# Fitting a minibinder to an exonuclease S1 domain

A surface that mixes charged and nonpolar side chains poses a chemical problem: covering hydrocarbon is generally favorable, but stripping water from a charge is costly unless a partner replaces it. The C-terminal S1 domain of an RNase II-type exonuclease from Acidobacteriota presents such a surface, mostly helical and flanked by loops. Our 73-residue binder lays two helices against it. All structures and binding effects here are computed rather than measured.

Target sequence: MVQRLVKAVIGNAESPYTAAELDAIASQANLQERASRKVERKMRKIVAATVMQRHVGETFQGIVTGDTSAGVYARILRPPVDGRIVRGEQRLDVGDKVTLRLLSANPNNGFIDFAVGK

Starting binder: SFSEEEIKIVENFFKEFIALLKEQFKEYKKKVKKSKDFSPKVKKELEKLAEEQFIKLFMRQLKYFIEFIESFQ

Computed backbone of the complex, before any changes:
Amino acid sequence: MVQRLVKAVIGNAESPYTAAELDAIASQANLQERASRKVERKMRKIVAATVMQRHVGETFQGIVTGDTSAGVYARILRPPVDGRIVRGEQRLDVGDKVTLRLLSANPNNGFIDFAVGK
Amino acid sequence: SFSEEEIKIVENFFKEFIALLKEQFKEYKKKVKKSKDFSPKVKKELEKLAEEQFIKLFMRQLKYFIEFIESFQ
């Protein structure tokens, strides 16, 4: 998408780059951005799990952020941490406010699991 | 209840992340500079974009770090 948009916009105007140059630039920039964002996501998950592992068994106020075939996901507010709801109401909707109990947090992979309820 | 120790853990991770990100972008720019696949004009643009990408990621992570620390009160 980004490669095509950059190519279309710049290639249709008086561009300092050929279409082939624009494609190479966009492709290489996209690859580097994806690599960097992978590092970012991994570090965020590890930091969150490292802090949260000290608080297993505690309850937090959260909001359901996702409901997919892979699972139901939530974000707690303090601290701002994302995790998966692995026990609880199966009919949760995105945007629902829920009380969550922290079941586990693994710094090695960054997985954080909650259950609905106290 | 979050402690001063937990704040230090988060600060330490942020510093380590920034160091890793800096090294990643440094190595990428080195590879671009040495590449035989790109013209000097294209190389210059790729290096400029890499610097912009680093600043963007740094600012995003700083914002998240501040939000995380502020949540401890």

Each mutant makes its swaps in the working design, the best binder so far.

## Phe13→Thr/Tyr64→Pro

Binder Phe13 rests against target Met43, Ile46, Val47 and Thr50, while Tyr64 meets target Arg44 and hydrogen-bonds to the Pro80 backbone. With both swaps present, the binder's hold is predicted to loosen greatly, and they are dropped. No reliable bound structure emerges. Proline probably disrupts the second helix and threonine offers less nonpolar surface, but their effects cannot be separated.

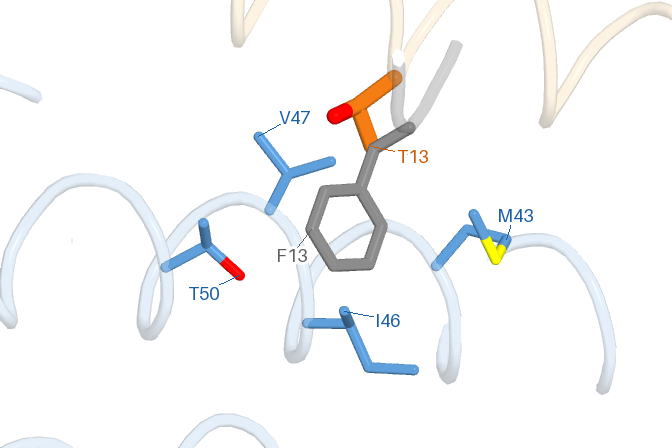
Phe13→Thr beside target Met43, Ile46, Val47 and Thr50, with the old side chain gray, the new one orange and target residues blue. Here and below, any dashes link polar atoms that lie close in one sampled model; the text follows the consensus of the predictions, so the two can differ.

## Glu6→Asn/Val10→Tyr

Binder Glu6 forms a salt bridge with target Arg54 and a hydrogen bond with His55; Val10 grazes target Val47 and Val51. Predicted affinity is about unchanged, so the working design stays. Asn6 hydrogen-bonds to both of glutamate's partners, and Tyr10 lies on target Val47. These gains may offset the salt bridge and other contacts lost.

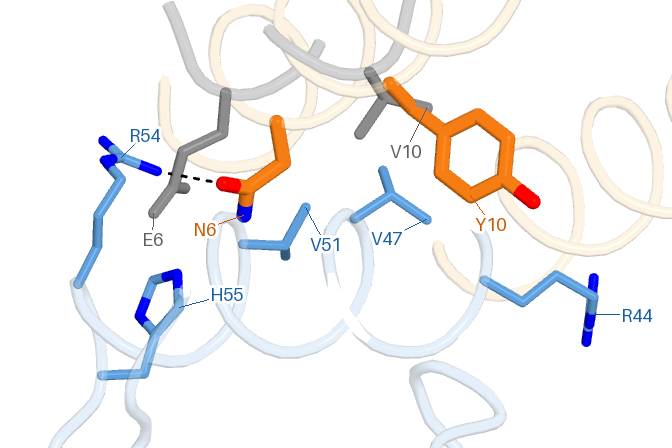
Glu6→Asn/Val10→Tyr with target Val47, Val51, Arg54 and His55.

## Ser1→Gly/Gln24→Glu

Binder Ser1 brushes target His55 and Glu58, and Gln24 skims target Gln32, Ala35, Ser36 and Val39. The computed verdict is a tie with the working design, and neither swap is kept. Gly1 and Glu24 also make only glancing contact, so little seems to be at stake.

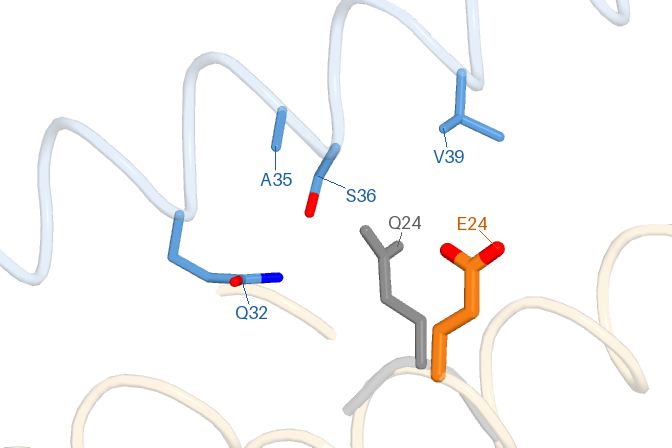
Gln24→Glu with target Gln32, Ala35, Ser36 and Val39.

## Gln24→Leu/Ser71→Gly

Binder Gln24 lies at the interface's edge, whereas Ser71 sits against the target loop at Arg78 and Pro79. Calculations indicate that the pair is roughly neutral toward complex formation, and it is set aside. Leu24 settles on target Ser36 while Gly71 nearly lets go of the loop, possibly an even trade.

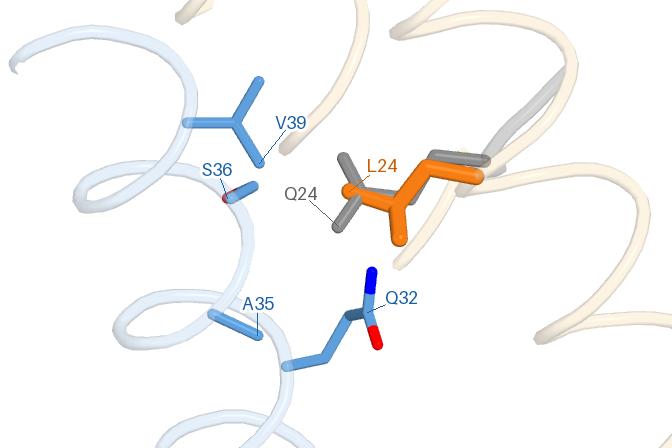
Gln24→Leu with target Gln32, Ala35, Ser36 and Val39.

## Leu46→Ile/Leu57→Ser

In the second helix, binder Leu46 touches target Ile25 and Gln28, and Leu57 covers target Ser36. When the binder takes on these swaps, the expected result is better binding, and this mutant becomes the working design. Ile46 keeps the same partners, while Ser57 hydrogen-bonds to target Ser36 and Glu40. A small side chain may suit this polar spot better than leucine, though neither swap is tested alone.

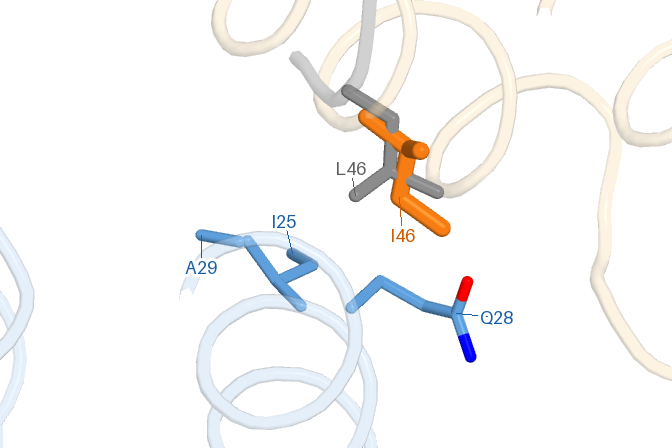
Leu46→Ile with target Ile25, Gln28 and Ala29.

## Ile9→His/Phe68→Tyr

Binder Ile9 grazes target Thr50, Val51 and Arg54; Phe68 nestles among target Ala48, Val51, Pro79, Pro80 and Val81. Following the swaps, modelled binding is reduced, and both are discarded. His9 finds no lasting partner, and Tyr68 gains target Val47 but loses Ala48 and Val81. The nonpolar pocket may accommodate a hydroxyl poorly, although histidine could share the blame.

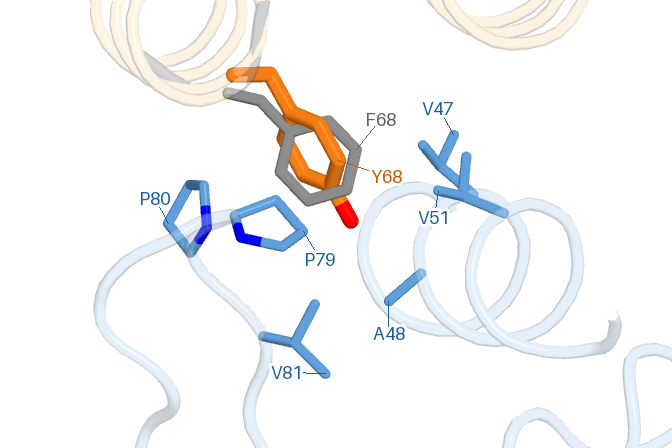
Phe68→Tyr with target Val47, Ala48, Val51, Pro79, Pro80 and Val81.

## Gln61→Met

Binder Gln61 lies against target Glu40 and Arg44, hydrogen-bonding to Arg44 and the Glu40 backbone. Provided methionine is present, the binder's hold is predicted to tighten, and the swap is carried forward. Met61 gives up the hydrogen bonds but keeps both neighbors and adds target Met43. Its flexible nonpolar chain probably fits between that methionine and the hydrocarbon stems of the charged residues.

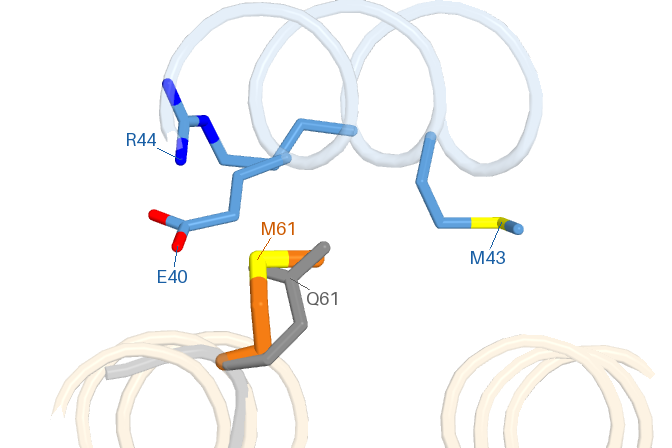
Gln61→Met with target Glu40, Met43 and Arg44.

## Phe17→Tyr/Ser71→Tyr

Binder Phe17 covers target Val39, Glu40 and Met43. Ser71 touches target Arg78 and Pro79, now with a backbone hydrogen bond to Arg78. Predicted affinity after the swaps is reduced, so neither stays. Tyr17 loses target Val39, and Tyr71 reaches target Pro80 but forfeits the hydrogen bond. Either loss could account for the decline.

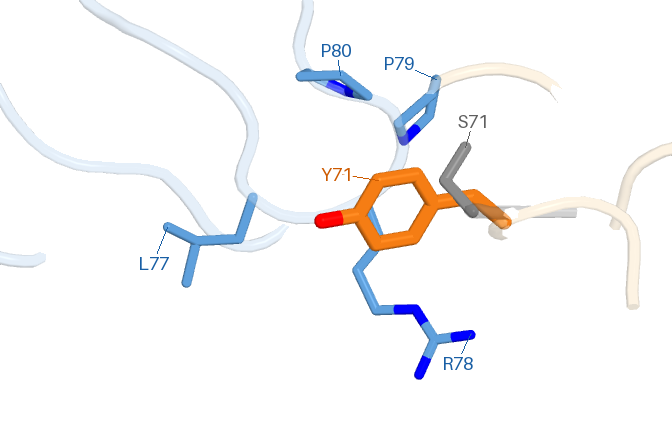
Ser71→Tyr with target Leu77, Arg78, Pro79 and Pro80.

## Glu70→Tyr

Binder Glu70 has no persistent contact with the target. The computed call is essentially unchanged binding, and glutamate remains. Tyr70 finds no partner either, presumably because this position is out of reach.

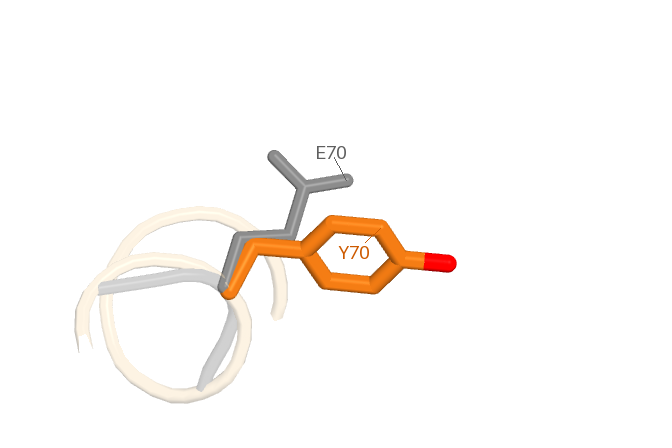
Glu70→Tyr, with no target residue near enough to draw.

## Ser1→Ile/Leu20→Asn

Binder Ser1 only brushes target His55 and Glu58, and Leu20 has no regular partner. Calculations suggest a neutral effect on complex formation, and the pair is not adopted. Ile1 and Asn20 are just as uninvolved, which probably explains why reversing their polarity matters so little.

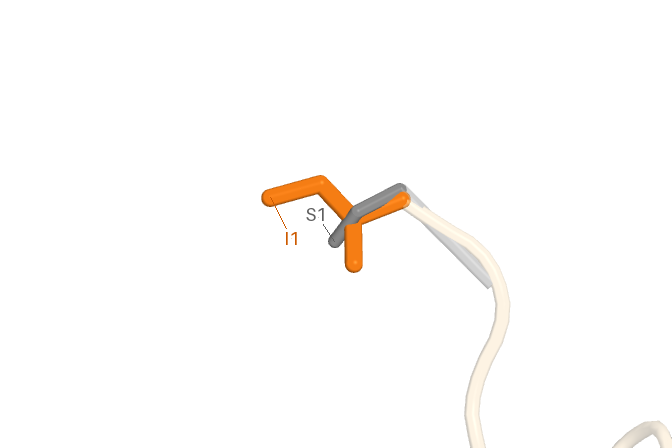
Ser1→Ile, with no target residue near enough to draw.

## Phe13→Leu/Ser57→Ala

Binder Phe13 spans target Met43, Ile46, Val47 and Thr50, and Ser57 hydrogen-bonds to target Glu40. Were the binder to take on both swaps, we would expect little change in binding, so the working design stands. Leu13 retains target Val47 and Thr50, Ala57 loses the hydrogen bond, and binder Phe17 picks up target Ile46 and Val47. Neither the ring at 13 nor the hydroxyl at 57 appears essential, though opposing effects could cancel.

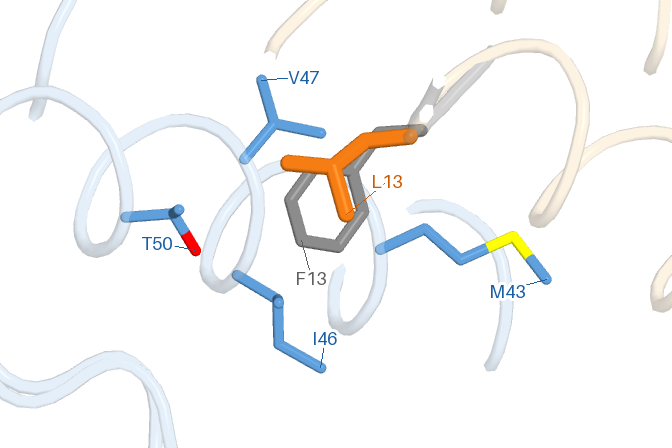
Phe13→Leu with target Met43, Ile46, Val47 and Thr50.

## Leu20→Trp/Met61→Arg

Binder Leu20 makes no sustained contact, while Met61 lies among target Glu40, Met43 and Arg44. Following the swaps, predicted binding is sharply reduced, and the mutant is rejected. Trp20 reaches target Ser36 and Val39. Arg61 forms salt bridges with target Glu33 and Glu40, but leaves Met43 and Arg44 and approaches the like-charged Arg37. Lost packing and repulsion plausibly outweigh the bridges, and tryptophan's bulk may also contribute.

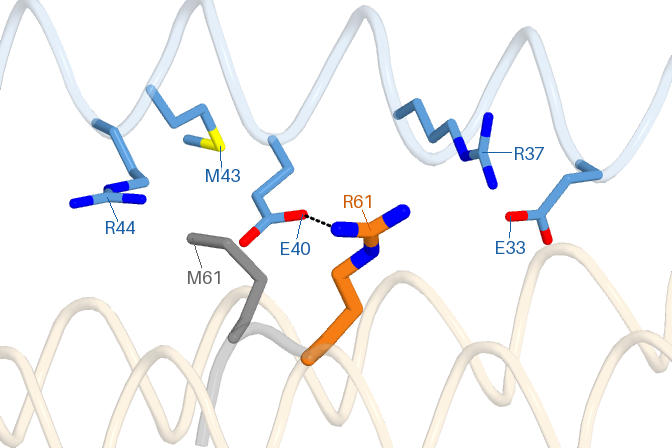
Met61→Arg with target Glu33, Arg37, Glu40, Met43 and Arg44.

## Glu6→Asp/Phe13→Leu

Binder Glu6 engages target Arg54 and His55, and Phe13 still spans target Met43, Ile46, Val47 and Thr50. With both swaps present, the modelled hold tightens, giving a new working design. Asp6 preserves the salt bridge and hydrogen bond and adds target Val51; Leu13 keeps target Val47 and Thr50. Binder Phe2 gains target Phe60, and binder Ile9 gains target Arg54. Smaller side chains may let the first helix sit closer, but the leucine was earlier part of a neutral pair, and neither swap can be credited alone.

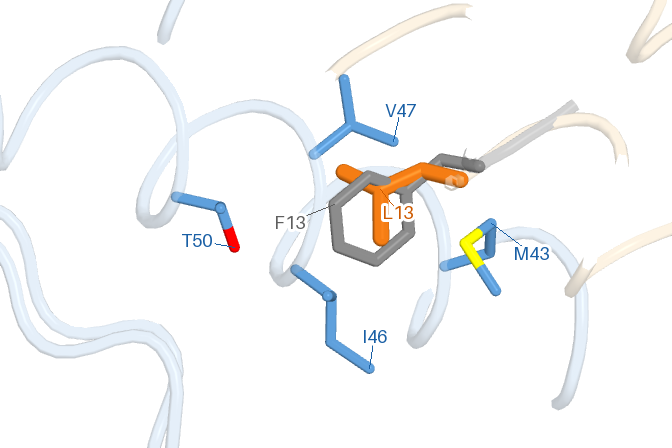
Phe13→Leu beside target Met43, Ile46, Val47 and Thr50.

## Gln24→Leu

Binder Gln24 skims target Ala35, Ser36 and Val39. Predicted affinity after the swap is about the same, and glutamine stays. Leu24 rests on target Ala35 and Ser36, while binder Phe17 exchanges target Val39 and Glu40 for Lys42. Packing seems to be redistributed without net benefit.

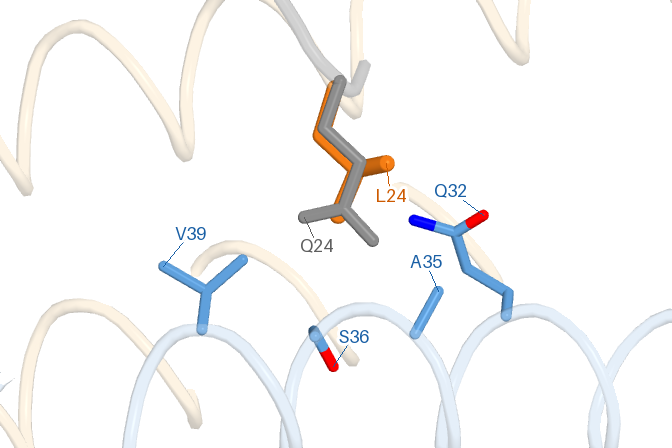
Gln24→Leu beside target Gln32, Ala35, Ser36 and Val39.

## Leu20→Glu

Binder Leu20 now just reaches target Met43. Computed binding is level with the working design, so the swap is passed over. Glu20 touches target Val39 and forms a salt bridge with Lys42. Such a bridge may only repay the cost of partly dehydrating its charges.

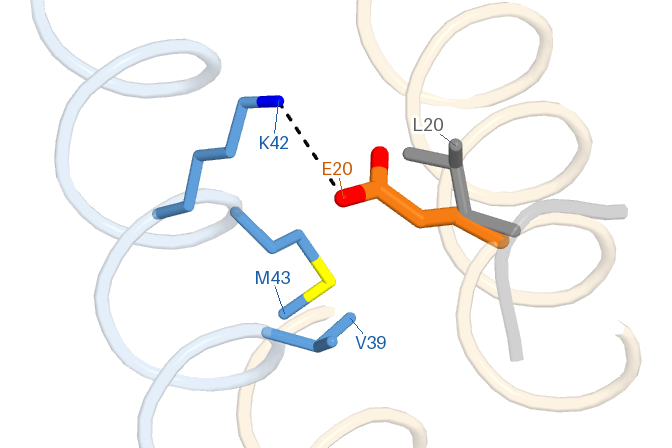
Leu20→Glu with target Val39, Lys42 and Met43.

## Tyr28→Phe/Phe38→Tyr

Binder Tyr28 hydrogen-bonds to target Gln28 and touches Gln32; binder Phe38 lies on target Ala24 and Gln28. Calculations indicate little effect on complex formation, and the pair is left out. Both rings stay in contact, and Tyr38 now supplies the hydrogen bond to target Gln28. One hydroxyl apparently substitutes for the other.

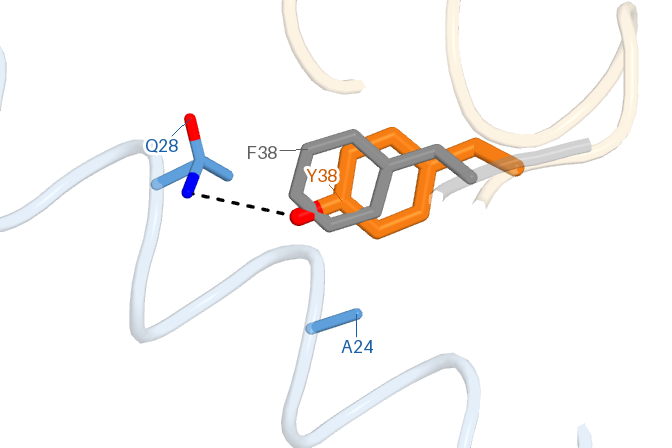
Phe38→Tyr with target Ala24 and Gln28.

## What the target wants

The best design carries Glu6→Asp/Phe13→Leu/Leu46→Ile/Leu57→Ser/Gln61→Met. It is predicted to bind far better than the starting binder, with a confidently modelled interface.

Final binder: SFSEEDIKIVENLFKEFIALLKEQFKEYKKKVKKSKDFSPKVKKEIEKLAEEQFIKSFMRMLKYFIEFIESFQ

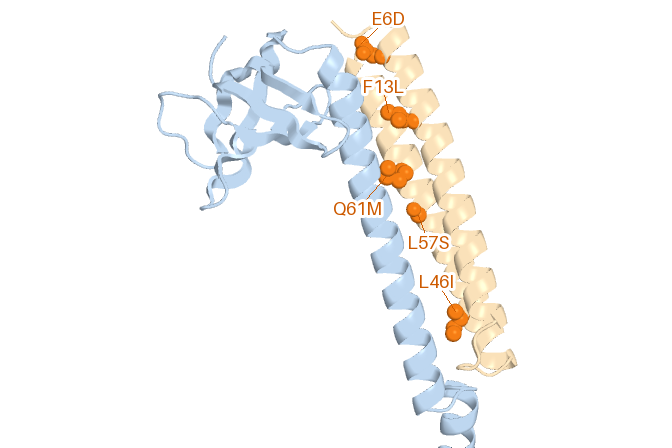
The final complex, with the target pale blue, the binder pale orange and side chains that differ from the start as orange spheres.

The predictions favor nonpolar coverage of target Met43, Val47, Val51 and the Pro79 loop, supplied by binder Phe2, Leu13, Phe17, Met61, Tyr64, Phe65, Phe68 and Phe72. Methionine at 61 has the clearest support, since it helps as a lone swap. Further along, binder Val42 and Ile46 cover target Ile25, with aromatic rings at binder positions 28 and 38 beside target Gln28.

At the polar patches, the favored design has a short acid at position 6 facing target Arg54 and His55, and a small residue at 57 facing target Glu40, though both come from paired swaps. Extra contacts from binder positions 20 and 24 bring no predicted gain.

With the same caution about pairs, the predictions argue against proline within the second helix, threonine at 13, arginine at 61, and added hydroxyls on binder Phe17 or Phe68. They favor keeping existing nonpolar packing over trading it for new salt bridges.